User: The target is a type II bacterial toxin-antitoxin system ParE-like toxin domain-containing protein.

Target sequence: MVEISVQQMPAFKKAYKKLPRSHQLLVNNAIKAIIEHPQLGEEKKGDLSGIYVYKFKVNHQEFLLAYEWCEVQRLLLALGVHENFYRDLKRQINR

Starting nanobody, numbered sequentially: QVQLQESGGGLVQPGGSLRLSCAASGDIFSLPAMGWYRQAPGHQRELVAVKRSGGSTDYTESVKGRFTISRDNARKMVYLQMNSLKPEDTAVYYCNAVLVLPGMTEEDGFHYWGQGTQVTVSS

Co-folded model of the target and the binder:
Amino acid sequence: MVEISVQQMPAFKKAYKKLPRSHQLLVNNAIKAIIEHPQLGEEKKGDLSGIYVYKFKVNHQEFLLAYEWCEVQRLLLALGVHENFYRDLKRQINR
Amino acid sequence: QVQLQESGGGLVQPGGSLRLSCAASGDIFSLPAMGWYRQAPGHQRELVAVKRSGGSTDYTESVKGRFTISRDNARKMVYLQMNSLKPEDTAVYYCNAVLVLPGMTEEDGFHYWGQGTQVTVSS
Repeated sequence: MVEISVQQMPAFKKAYKKLPRSHQLLVNNAIKAIIEHPQLGEEKKGDLSGIYVYKFKVNHQEFLLAYEWCEVQRLLLALGVHENFYRDLKRQINR
Repeated sequence: QVQLQESGGGLVQPGGSLRLSCAASGDIFSLPAMGWYRQAPGHQRELVAVKRSGGSTDYTESVKGRFTISRDNARKMVYLQMNSLKPEDTAVYYCNAVLVLPGMTEEDGFHYWGQGTQVTVSS
């Protein structure tokens, strides 16, 4: 039996804490989905190879959840809306 | 995909005792809170006791002094010692485990549930 860790990068924590509570509750459903079923997101290519992005709606707005995963880890990388999301994510991982 | 399996329920006379056990298996996450809820017919499921990885505990008022929760974090086990049982304690008891990420409350965390074990207190 192997313990699975769930970790959050600073960018994810910051974005999550800025959301109103009503949005946080809906984002929690998306977090649970990818934690339990990490293949649900779209695996990205190129500069973002190995990173998955899960799209979901918060009321009428589409949010993106970027993460990495393996058998023993779920790593939550970033949370946001489409504006500048991929550019900011690339800056985050290329440092 | 955490799986919780309860045991130890049964029929007991008023004033008697039972010890419930719960084992976590499957996709095992670090679980900051584990505990017990119960549901009697016609009632909503209610918290009975919770034991946190940091050592703190909470009990619903009606069981304080009679029930004791304990936890073995290494084995992913939680126990409920129930003493001085009353007919009002009759319910299905559910094991619960909660994964809480920073910024979440326990109420809003990711809850995992067992299938329940029946406790019946009657003469």

Every structure here, and every gain, loss or lack of change in binding, is a computational estimate rather than a measurement.

What do the nanobody substitutions F29M, P102Y, H111D and Y112N do together?

Model: Predicted binding is reduced, and the variant has no reliable pose. In the parent, meaning the best design so far, CDR1 residue F29 rests against target I4, V6 and I35, while the other three, in CDR3, only graze the target. Losing the ring may matter, but this trial cannot isolate it.

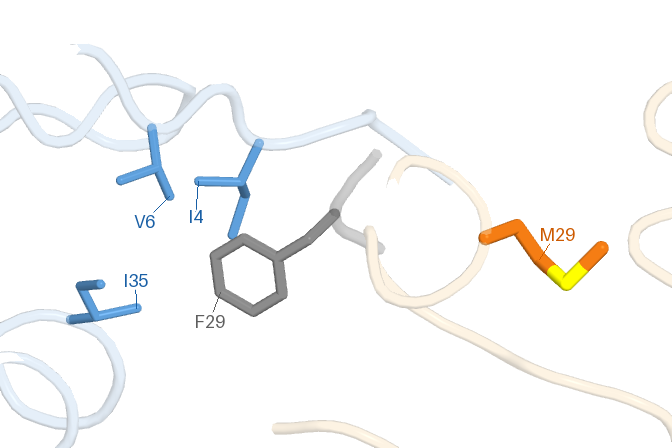
F29M beside target I4, V6 and I35, overlaid on the parent's pose, with the old side chain gray, the new one orange and target residues blue. Only one of the repeated predictions is pictured each time, with dashes for its possible hydrogen bonds; the text counts only contacts that most of the models share.

User: What about F29S, S30H, L99H and G103L?

Model: This variant is predicted to bind more weakly. Serine offers little to the hydrophobic patch under F29, and S30's backbone hydrogen bond to target E3 may be disturbed. In CDR3, L99 and G103 have little target contact to lose.

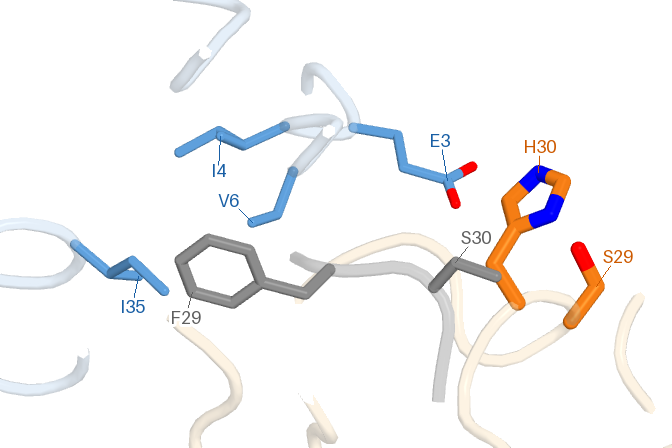
F29S and S30H overlaid on the parent's pose, near target E3, I4, V6 and I35.

User: And F29H alone?

Model: Predicted binding is reduced, with no dependable placement on the target. Histidine keeps a ring but is smaller and more polar, so it probably suits target I4, V6 and I35 less well.

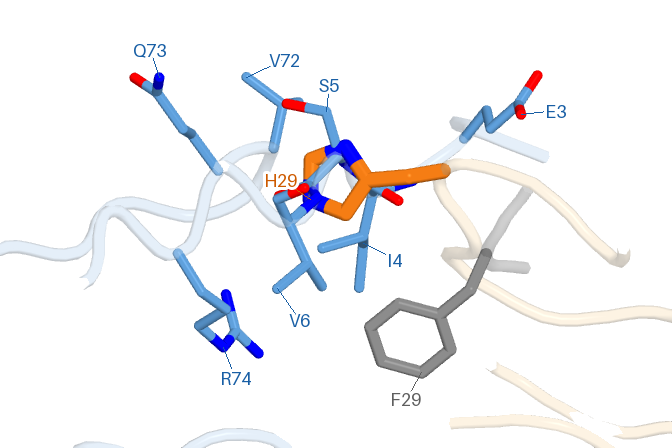
F29H overlaid on the parent's pose, with target residues including I4 and V6.

User: What does D108R do in CDR3?

Model: The nanobody is predicted to bind more weakly. Its D108 forms a salt bridge with target R21 and a backbone hydrogen bond to target N28. The new pose is uncertain, but arginine would replace that charge attraction with repulsion.

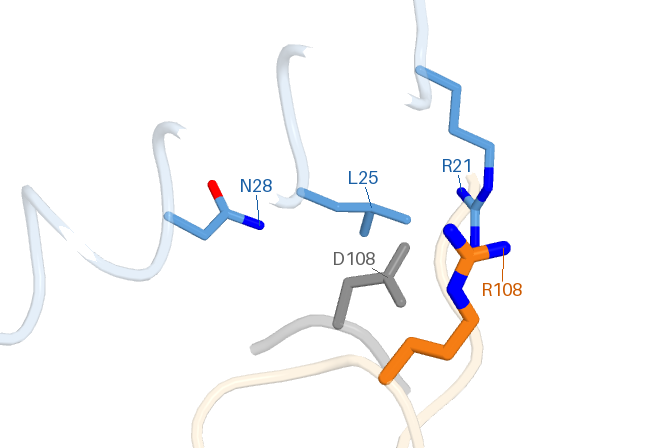
D108R overlaid on the parent's pose, near target R21, L25 and N28.

User: Suppose D108R comes with G26F, S30T and T105I?

Model: Predicted binding is again reduced. The additions fail to rescue the charge reversal beside target R21. Neither G26 nor T105 has a lasting target contact in the parent, and the variant's contacts cannot be assigned.

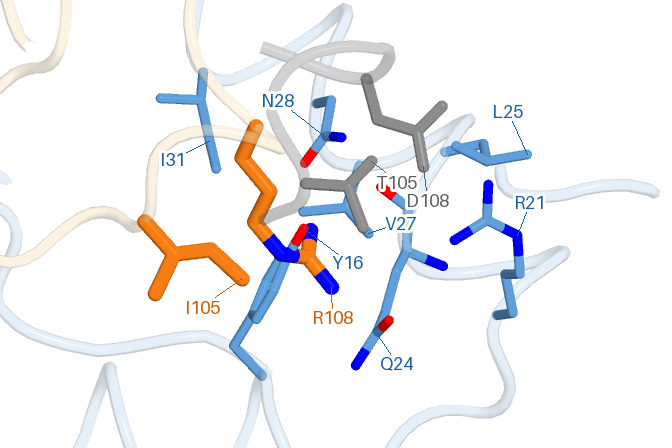
D108R and T105I overlaid on the parent's pose, with target residues including Y16, R21 and N28.

User: How does F110K fare?

Model: It is predicted to bind more weakly, without a clear pose. CDR3's F110 lies against a target helix at N28, I31, K32 and I35. Lysine would probably cover the isoleucines poorly and bring positive charge near target K32.

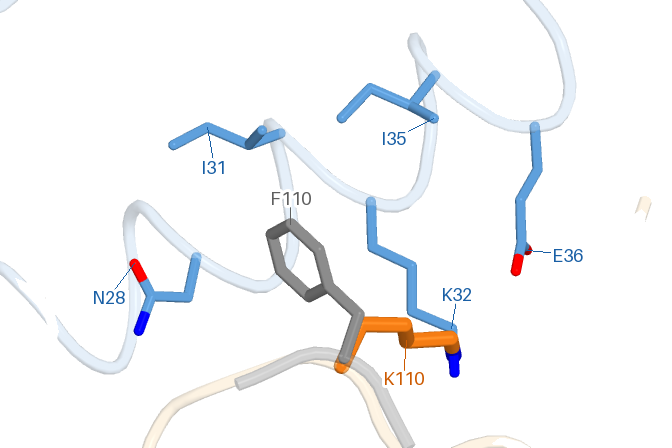
F110K overlaid on the parent's pose, near target N28, I31, K32 and I35.

User: What about S30N?

Model: Predicted binding is reduced. The hydrogen bond from S30 to target E3 uses the backbone, which asparagine retains, so the contacts leave this result unexplained.

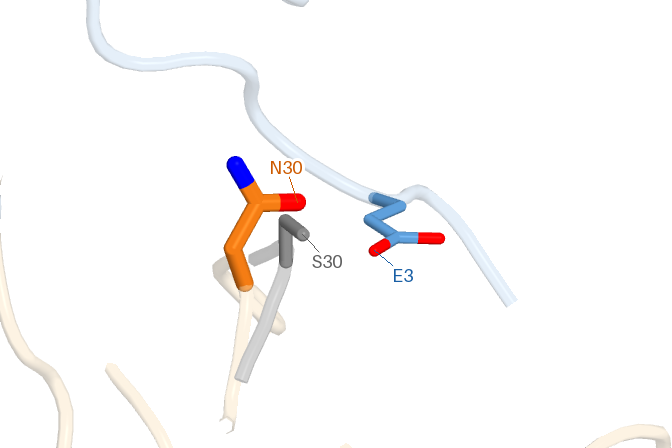
S30N beside target E3.

User: And L99F, V100K and F110L together?

Model: The variant is predicted to bind more weakly, and its position is unresolved. Only F110 has steady target contacts in the parent. Leucine remains hydrophobic there, so the cost could lie in its shape or in the other substitutions altering CDR3.

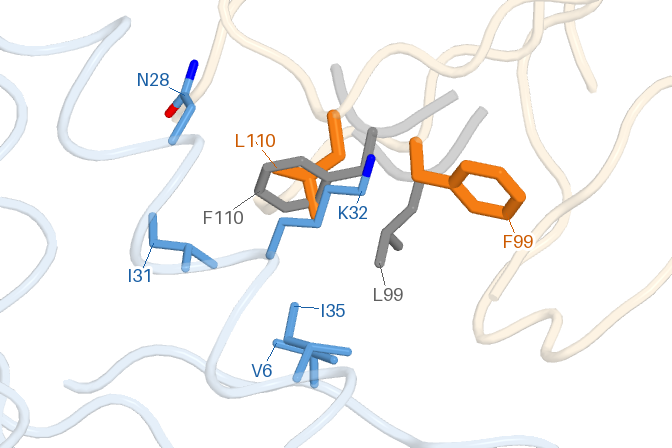
F110L and L99F near target V6, N28, I31, K32 and I35.

User: What happens with G26Q, D27G and F29M?

Model: Predicted binding is reduced, so the starting design remains the parent. D27G removes a side chain lying against target I4, F29M removes the neighbouring ring, and moving the glycine may reshape CDR1. Their effects cannot be separated.

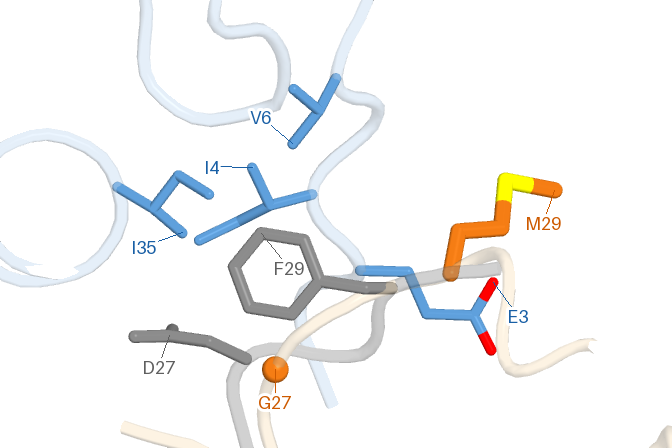
F29M and D27G near target E3, I4, V6 and I35.

User: What does P102D do?

Model: It is predicted to bind much more tightly and becomes the parent. Proline only brushes target Q8, whereas aspartate makes a backbone hydrogen bond to it and nestles against target K13, forming a salt bridge. The negative charge, and perhaps the backbone NH that proline lacks, seem to outweigh a lost hydrogen bond from nanobody Q1 to target E36.

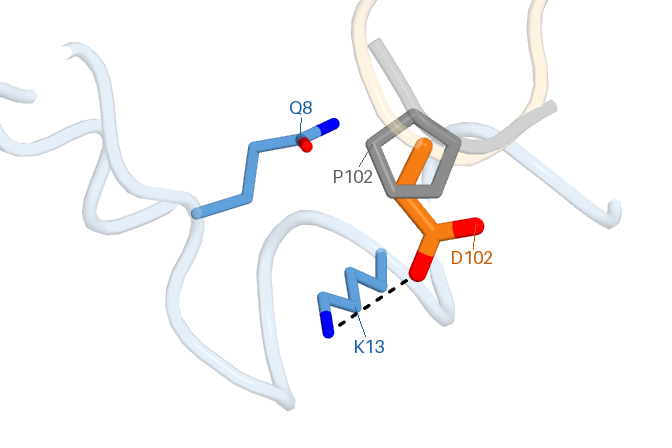
P102D beside target Q8 and K13.

User: How about S30K, G54S, F110I and Y112F?

Model: Predicted binding is improved, and all four are carried forward. K30 lies along target E3 and hydrogen-bonds to it through the backbone. I110 keeps target N28, I31 and K32 but gives up I35. F112 trades tyrosine's hydrogen bond to target E36 for packing against K32 and E36. S54, in CDR2, makes no lasting contact.

Elsewhere, nanobody M104 gains contact with target Y16, and nanobody H111 gains a backbone hydrogen bond to target K32. CDR3 may be seated better, though no single substitution can take the credit.

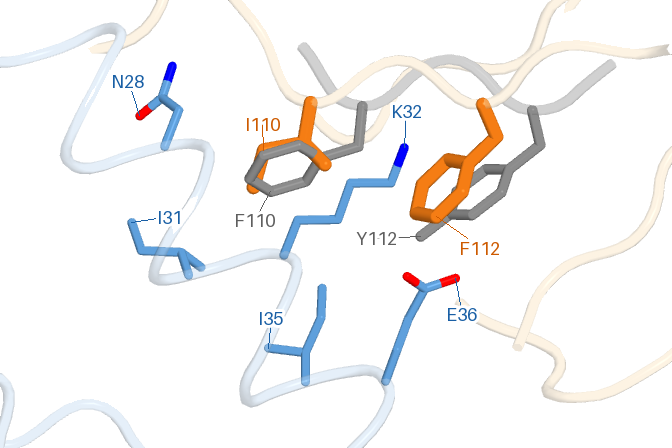
F110I and Y112F near target N28, I31, K32, I35 and E36.

User: And L99I?

Model: Predicted binding is essentially unchanged, so the parent keeps leucine. L99 skims target V6 and I35, and isoleucine skims only I35, consistent with a mild swap at a marginal contact.

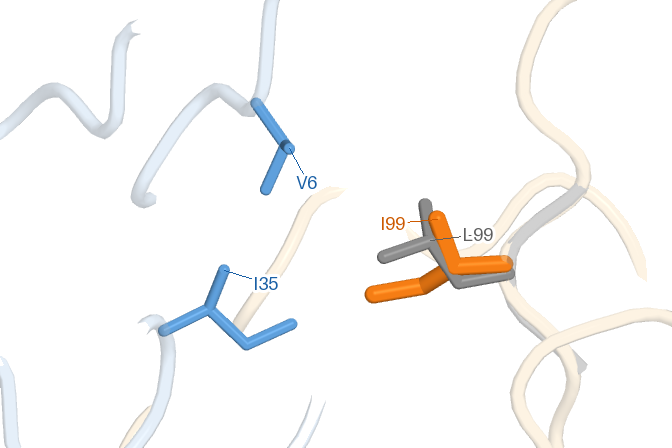
L99I near target V6 and I35.

User: What about D27T, L101I, I110Y and H111F?

Model: This variant is predicted to bind much more weakly, with no trustworthy pose. Each replaced residue touches the target: D27 at I4, L101 at V6 and Q8, I110 along the helix and H111 at K32. Altered branching or added bulk could spoil any of these fits.

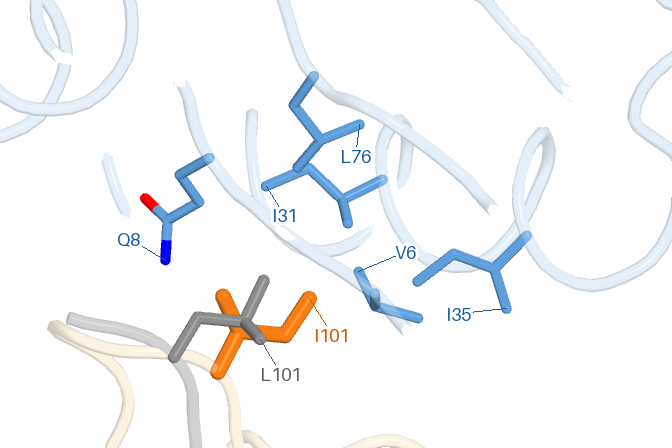
L101I near target V6, Q8, I31, I35 and L76.

User: What follows from F29G, D102K and I110N?

Model: Predicted binding is sharply reduced. Glycine strips away the ring covering target I4, V6 and I35, lysine reverses the charge paired with target K13, and asparagine puts a polar group by target I31. Any of them could contribute.

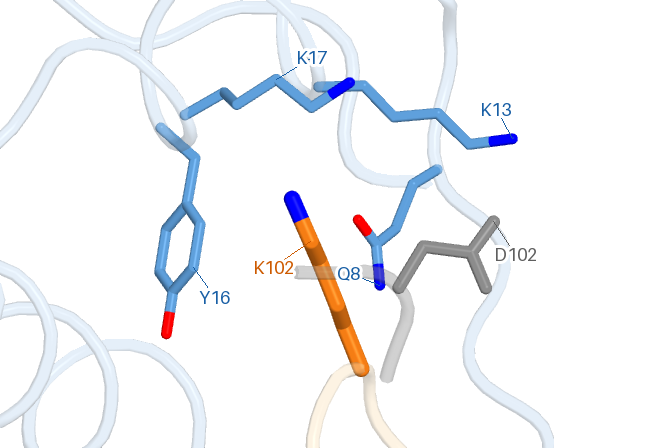
D102K near target Q8, K13, Y16 and K17.

User: And I28M, L99Q and F112D?

Model: The nanobody is predicted to bind far more weakly, in no definite pose. The parent's I28 touches target M1 and pairs backbones with target I4. F112D swaps a packing ring for a negative charge near target E36, a plausible but unconfirmed cause.

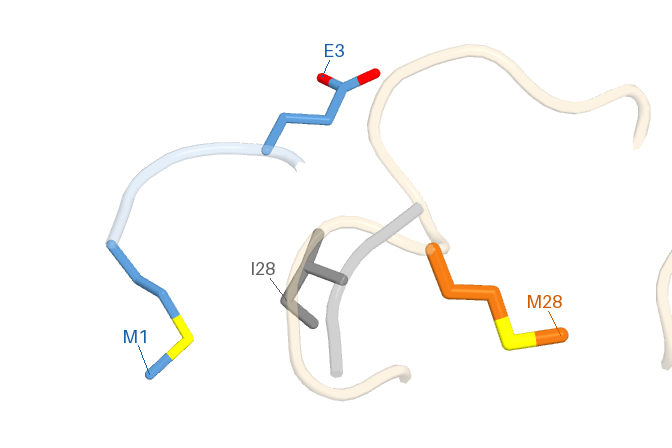
I28M overlaid on the parent's pose, near target M1 and E3.

User: How do F29Y, G103A and D108S fare?

Model: Predicted binding is greatly reduced. Serine cannot keep D108's salt bridge to target R21 and may lose its contact with target L25. Tyrosine brings a hydroxyl to the hydrophobic patch, and alanine could restrict the CDR3 turn. Which matters most is unclear.

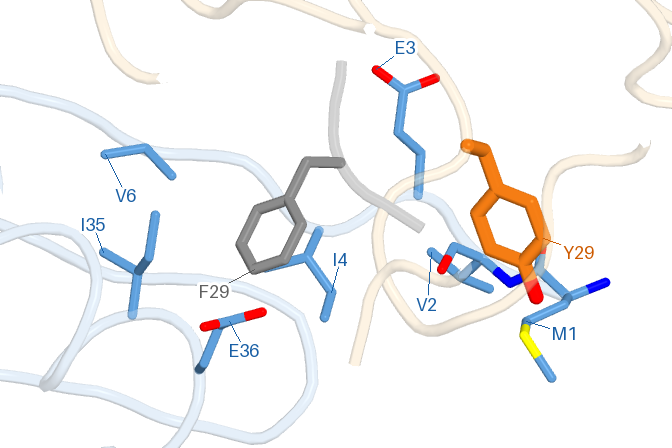
F29Y overlaid on the parent's pose, with target residues including I4, V6 and I35.

User: What about I28W, P32N and L99I?

Model: This variant is predicted to bind more tightly and becomes the parent. W28 rests on target E3, where isoleucine touched M1, and keeps the backbone bond to target I4. Nanobody N32, like the proline before it, has no steady contact, and I99 only grazes target V6 and I35. Since L99I alone is neutral, the CDR1 substitutions are the likelier source, through new packing or altered loop shape.

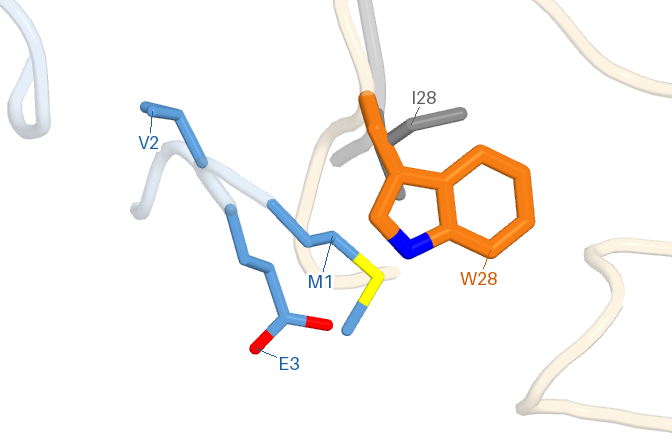
I28W near target M1, V2 and E3.

User: Which design is best overall?

Model: This latest one, carrying I28W, S30K, P32N, G54S, L99I, P102D, F110I and Y112F. It has a confidently modelled interface and is predicted to bind much more tightly than the start.

Final sequence: QVQLQESGGGLVQPGGSLRLSCAASGDWFKLNAMGWYRQAPGHQRELVAVKRSSGSTDYTESVKGRFTISRDNARKMVYLQMNSLKPEDTAVYYCNAVIVLDGMTEEDGIHFWGQGTQVTVSS

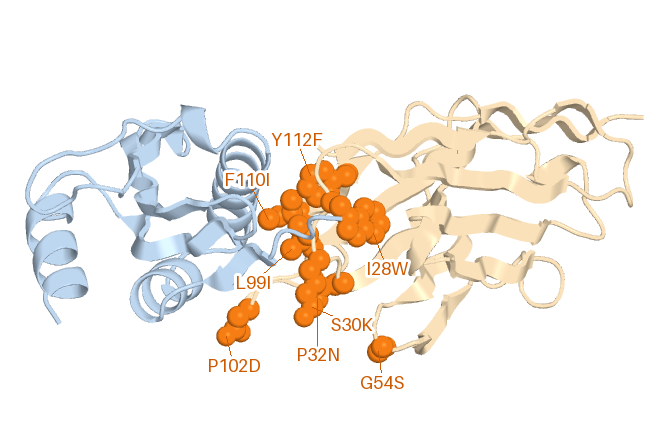
The final complex, with the target pale blue, the nanobody pale orange and side chains that differ from the start as orange spheres.

User: What does this target want from a binder?

Model: The predictions favor two acidic anchors in CDR3: D102 facing target K13 and, in the final model, K17, and D108 facing target R21. They also favor F29 on the hydrophobic patch of target I4, V6 and I35, flanked by W28 and K30, which lie against target E3 and pair backbones with I4.

Nonpolar side chains complete the modelled interface, with L101 on target V6 and Q8, M104 on Y16 and N28, I110 on I31 and K32, and F112 on K32 and E36. Position 110 need not be aromatic, although isoleucine is tested only alongside other substitutions.

The predictions argue against positive charge at nanobody positions 108 and 110, and probably 102, against asparagine at 30, and against replacing F29, since every variant lacking it is predicted to bind more weakly.